The target is competence protein ComK from Ectobacillus.

Target sequence: MKLTEYQICEYTIAFLPYAHPLYQTKILDTRGVFYSERTCKQLLDDACIRTGASYQGKREAIKRLLHIQRNLPIPLCWKRNICPIPSTSPNKWDCIWYCYAHVREVQAHGKKTLLRFTNGEELLLDCSPYYTKQQLQRAARILTHFQLCST

Starting minibinder sequence: SLLNKLKRRFKKMGFTLESADHKQEGDKIILFITFKRKDGTKLINVIEWKDGKPKVLSQELKPN

Co-folded model of the target and the binder:
Amino acid sequence: MKLTEYQICEYTIAFLPYAHPLYQTKILDTRGVFYSERTCKQLLDDACIRTGASYQGKREAIKRLLHIQRNLPIPLCWKRNICPIPSTSPNKWDCIWYCYAHVREVQAHGKKTLLRFTNGEELLLDCSPYYTKQQLQRAARILTHFQLCST
Amino acid sequence: SLLNKLKRRFKKMGFTLESADHKQEGDKIILFITFKRKDGTKLINVIEWKDGKPKVLSQELKPN
């Protein structure tokens, strides 16, 4: 792994668009905060390719297998529970990707969600706690499907 | 240009240009570029420009 290029991995907690002249993505990782000049979609697509299919290919497979239509959690590794979840449409500028395995608590913050991670970091999501819990359930469903298929 | 690239990228994130100033410092140019969202949040950038390469000296996100 190159020290100057971030790759989504088991230590990745969340990655989100970053309004910075050089960096396009801010990454929360158990080892610290990283920044990438690549977009969230580029980072995710790179990670998908390393597992044998493009981001769009994985999306289509999940749609057909599990009948999940929009804002799909993307499984990268079911053995290590690596599954980024989008907070909204991946095409929106404010889409935050949070990783299933690192979520400890979903807390209401008005109509929004305060997401607490196992390392103590927090993110405010511009979506309801109900929607966030549904997304976590969808990620768990996706991961379980592939875990059962592999056993 | 750098300014045009930032305008396009940050517009996708809901920011519009509020001000852009520059100062010549020897062989470099210091850029002072501020963007604003409708909610009053400001993104304040100080960027050094030398030999076609930007270096971000500071960035601040100020809520309203």

All structures and outcomes here are computed rather than measured, with each effect derived by comparing predicted interfaces.

Carrying L43Y in its third strand, the binder is predicted to interact more weakly than the starting design. Neither version can be placed on the target with confidence, so contacts cannot explain the difference. L43 stays.

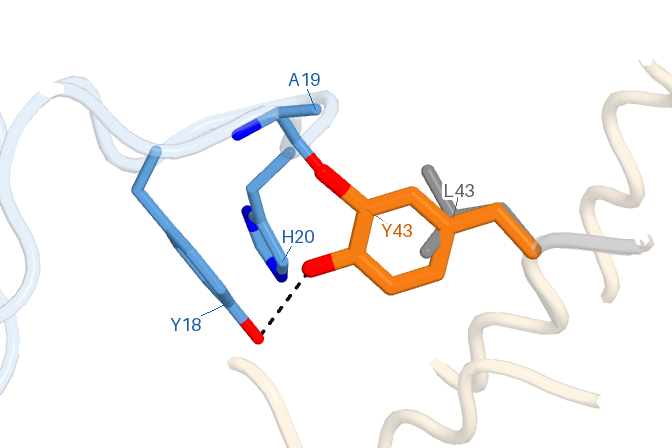
L43Y near target Y18, A19 and H20, with the old binder laid onto the new pose, the old side chain gray, the new one orange and target residues blue. Only one of the repeated predictions is pictured each time, with dashes for its possible hydrogen bonds; the text follows the consensus of the predictions, so the two can differ.

In this binder, the loop substitution G14E boosts predicted binding and is kept. The complex now has a credible pose, in which E14 hydrogen-bonds to target W93 and rests against it. Glutamate probably suits tryptophan by offering both a hydrogen-bond acceptor and a short hydrocarbon stem.

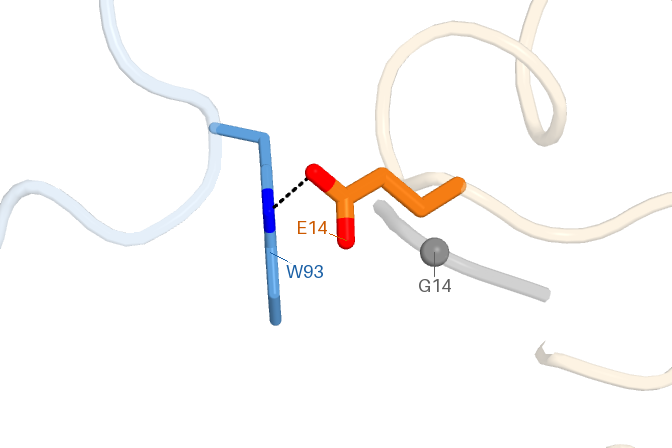
G14E beside target W93.

With I47V in the third strand, modelled binding is about the same as for the best design so far. Both side chains touch target P21, suggesting that isoleucine's extra carbon is dispensable. I47 is retained.

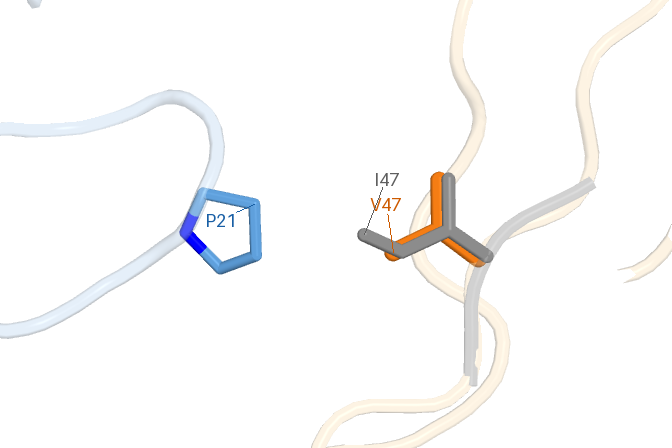
I47V beside target P21.

Carrying R9Y in its helix, the binder is expected to hold the target far more weakly. R9 hydrogen-bonds to the backbone of target H20, P21 and Y23 and lies against Q24, whereas tyrosine leaves the pose uncertain. Its single hydroxyl probably cannot replace arginine's spread of donors, and R9 stays.

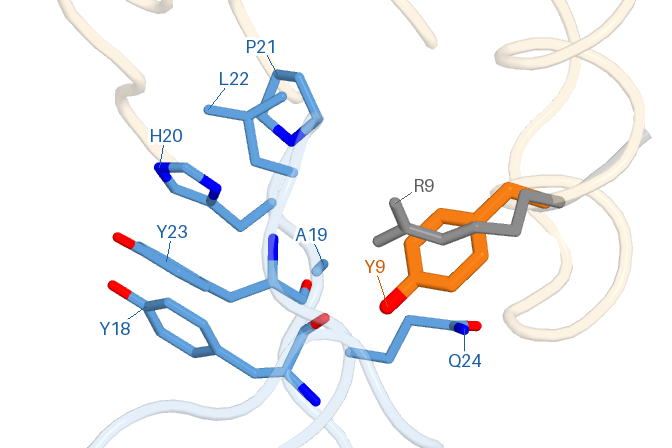
R9Y laid onto the earlier design's pose, with target Y18 through Q24.

In the binder's fourth strand, P54I improves predicted binding and joins G14E in the best design so far. Proline only grazes target L22, while isoleucine settles against it. That contact may help, but so may simply removing proline, which fits strands poorly.

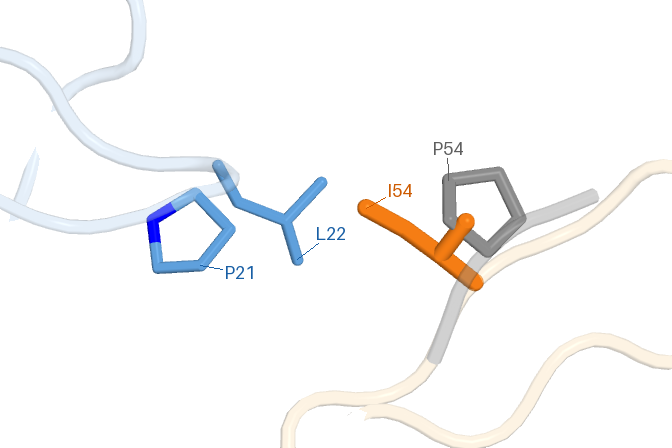
P54I with target P21 and L22.

With R9N in place, computed binding is weaker, so arginine remains. Asparagine makes a hydrogen bond to target Q24 but loses those to the backbone of H20, P21 and Y23. It seems too short to span that loop.

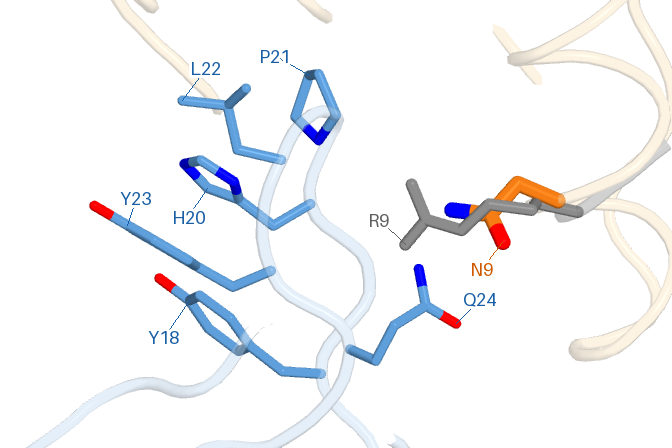
R9N with target Y18 and H20 through Q24.

Carrying N45S in its third strand, the binder roughly matches the best design so far in predicted affinity. The smaller serine only brushes target P21, where asparagine sits snugly, and binder M13 loses contact with target Y18. Neither contact appears essential, and N45 stays.

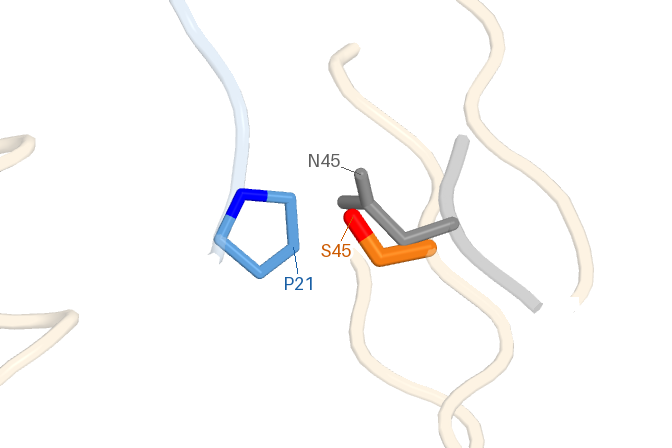
N45S beside target P21.

In this round, E14V sharply reduces predicted binding and is dropped. Glutamate's hydrogen bond and packing with target W93 give way to an unreliable pose. Valine's side chain cannot accept that bond, and its branching near the backbone may also strain the binder's loop.

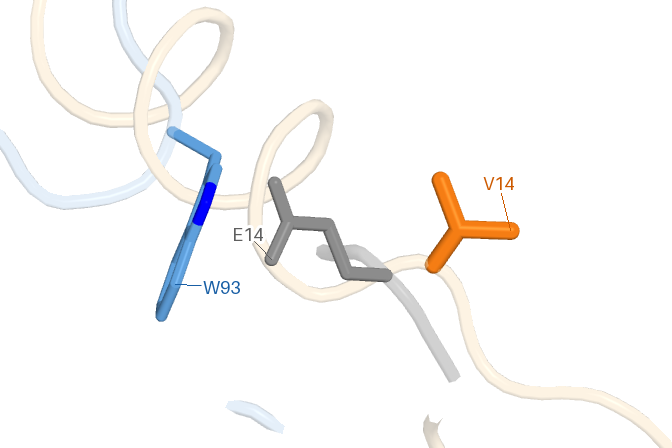
E14V laid onto the earlier design's pose, beside target W93.

With L6Q in the helix, modelled binding is far weaker than for the best design so far. Leucine lies against target P21, but the glutamine variant finds no dependable placement. A polar amide is probably a poor partner for proline's nonpolar ring, and L6 is kept.

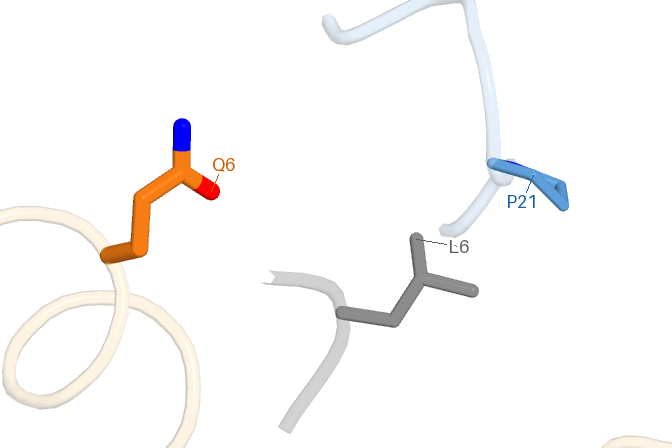
L6Q laid onto the earlier design's pose, beside target P21.

Carrying I54L, the binder is predicted to bind about equally well, and I54 stays. Leucine makes no lasting contact with the target, so isoleucine's contact with target L22 seems optional. This favors proline removal as the explanation for the earlier gain.

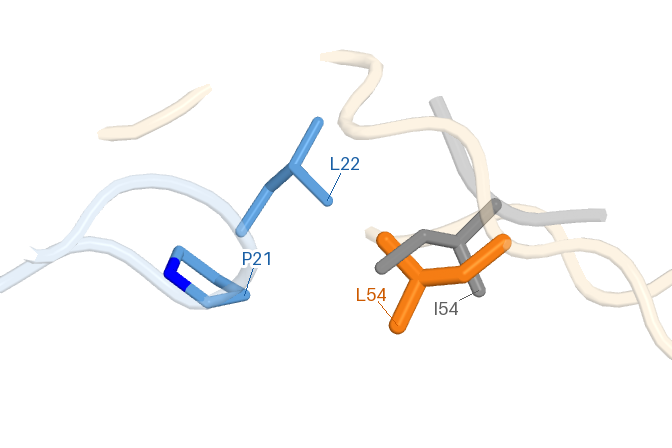
I54L with target P21 and L22.

In this binder, R9I reduces expected binding and is set aside. Isoleucine only skims target H20 and P21, and its side chain cannot reproduce arginine's hydrogen bonds to the target backbone. Aromatic, short polar and aliphatic replacements all fall short, suggesting a need for both reach and donors.

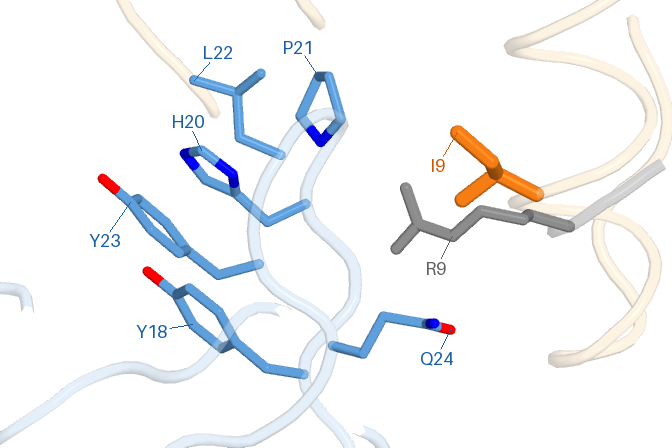
R9I with target Y18 and H20 through Q24.

With I47Q in place, predicted binding is far weaker, so I47 remains. Isoleucine nestles against target P21, whereas glutamine leaves the binder's placement in doubt. Since valine is tolerated, nonpolar character probably matters more here than exact size.

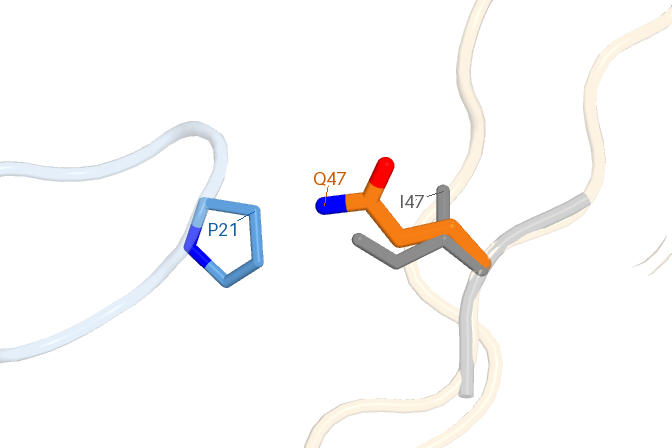
I47Q laid onto the earlier design's pose, beside target P21.

Carrying V56E in its fourth strand, the binder forms a weaker modelled interaction, and valine is retained. Both residues lie against target H20 and P21, so the contacts alone do not explain the loss. One possibility is the cost of partly burying a charge.

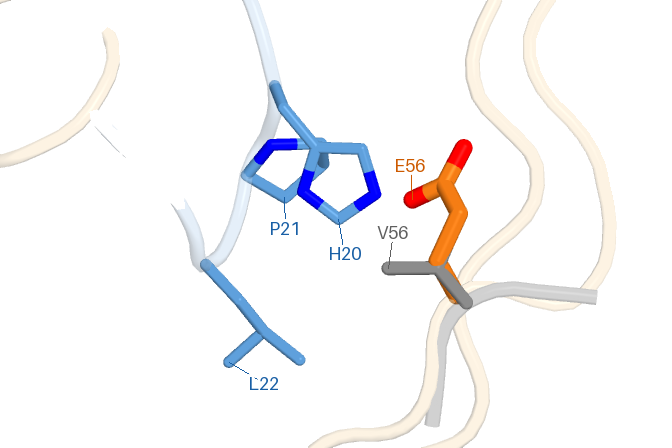
V56E with target H20, P21 and L22.

In the binder's helix, F10S greatly reduces predicted binding and is discarded. Phenylalanine covers target A19, H20 and P21, while serine yields no trustworthy pose. Losing the ring probably removes a broad surface that supports the target loop.

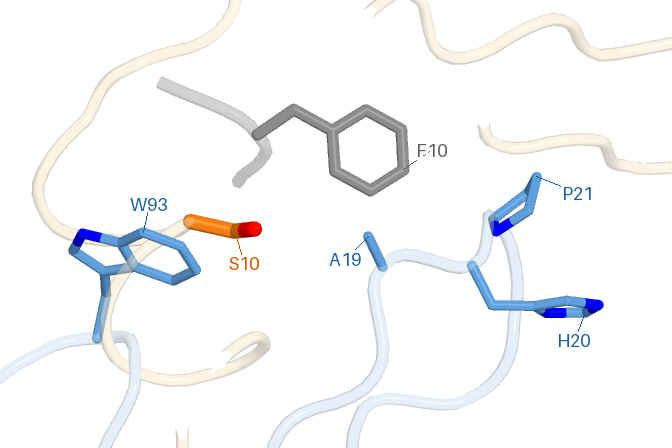
F10S laid onto the earlier design's pose, with target A19, H20, P21 and W93.

With Q59N in the fourth strand, predicted binding is far stronger, making G14E/P54I/Q59N the best design so far. Both amides hydrogen-bond to the backbone of target A19 and touch H20, and binder M13 loses its contact with target Y18. These contacts do not explain so large a gain, though the shorter side chain may hold the bond with better geometry.

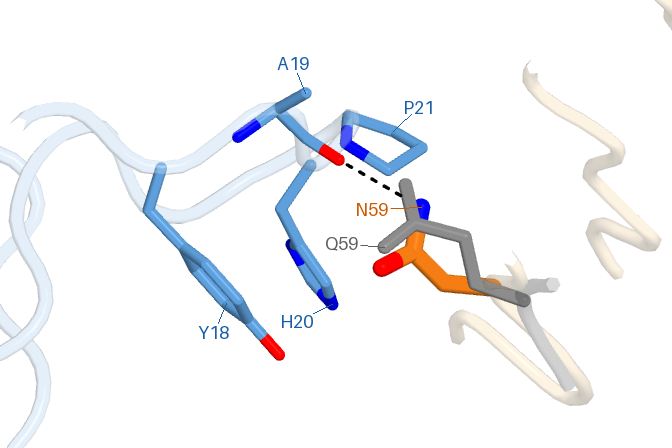
Q59N with target Y18 through P21.

Carrying R37H in its second strand, the binder is predicted to interact far more weakly, so R37 stays. Both residues rest against target W93, leaving the cause unclear. Arginine's positive charge may favor the aromatic ring in a way that mostly neutral histidine cannot.

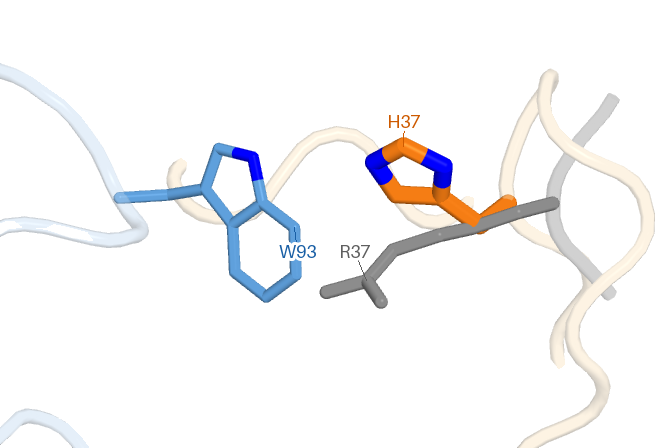
R37H beside target W93.

In this round, the reversion E14G reduces computed binding, and glutamate is kept. Glycine gives up the hydrogen bond and packing with target W93 and has no persistent contact of its own. E14 thus appears to contribute even alongside the later substitutions.

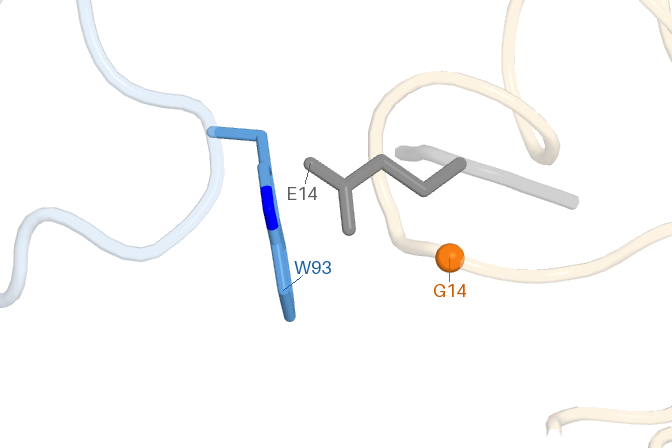
E14G beside target W93.

With F10L in place, expected binding is far weaker, and F10 remains. Leucine fails to maintain the contacts with target A19, H20 and P21. Binder M13 regains target Y18, but binder R9 loses its hydrogen bond to the backbone of target Y23. Together with F10S, this suggests that the ring's size and shape matter beyond being nonpolar.

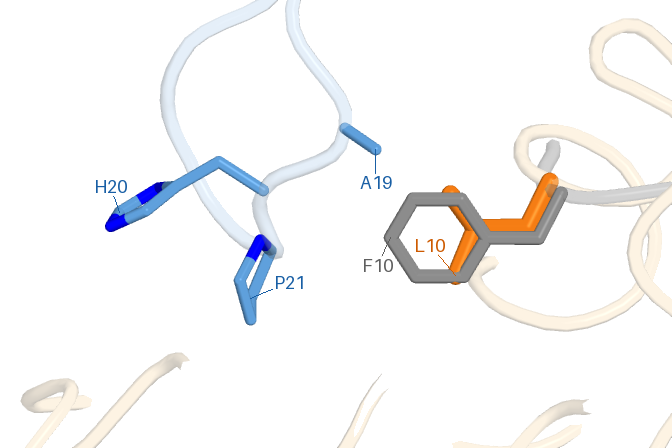
F10L with target A19, H20 and P21.

Carrying N45I, the binder has about the same predicted affinity as the best design so far, and the substitution is not adopted. Isoleucine meets target P21 as asparagine does, while binder R9 loses its hydrogen bond to that proline's backbone. As with serine, position 45 appears tolerant.

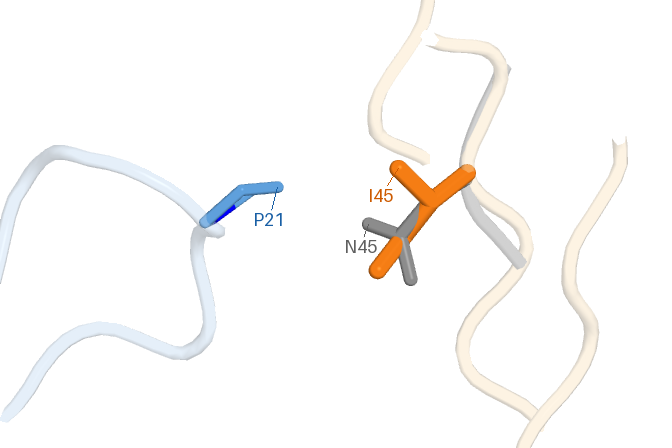
N45I beside target P21.

The best design overall is G14E/P54I/Q59N, which has a confidently modelled interface and is predicted to bind far better than the starting design.

Final sequence: SLLNKLKRRFKKMEFTLESADHKQEGDKIILFITFKRKDGTKLINVIEWKDGKIKVLSNELKPN

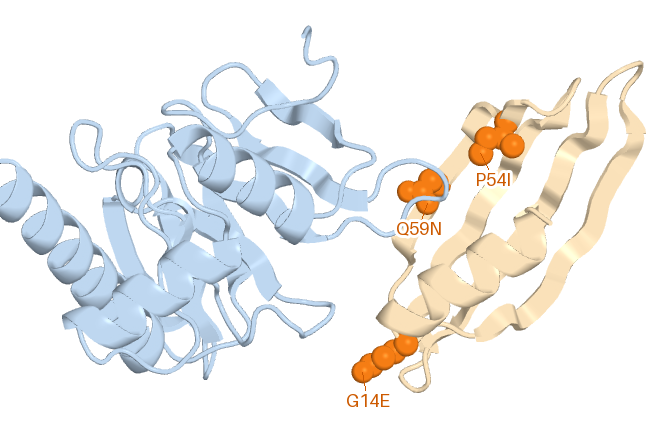
The whole final complex, with the target pale blue, the binder pale orange and side chains that differ from the start as orange spheres.

The predictions favor a binder that engages both the target's Y18 to Y23 loop and its W93. Around target P21, they favor nonpolar binder side chains: leucine at 6, phenylalanine at 10, isoleucine or valine at 47 and valine at 56. The target loop's backbone calls for hydrogen-bonding partners. Binder R9 reaches target Y18, H20, P21 and Y23 in the final design, while binder N59, much preferred to glutamine, bonds to target A19.

At target W93, the favored binder residues are glutamate at 14 and arginine at 37. Binder M13 also touches target W93, P17 and A19, though its importance is untested. Binder position 45 accepts asparagine, serine or isoleucine, and position 54 takes isoleucine or leucine.

On the binder, the predictions argue against polar or charged residues at 6, 47 and 56, smaller side chains at 10, and replacing either R9 or R37. They also disfavor glycine or valine at 14, proline at 54 and, on less certain structural grounds, tyrosine at 43.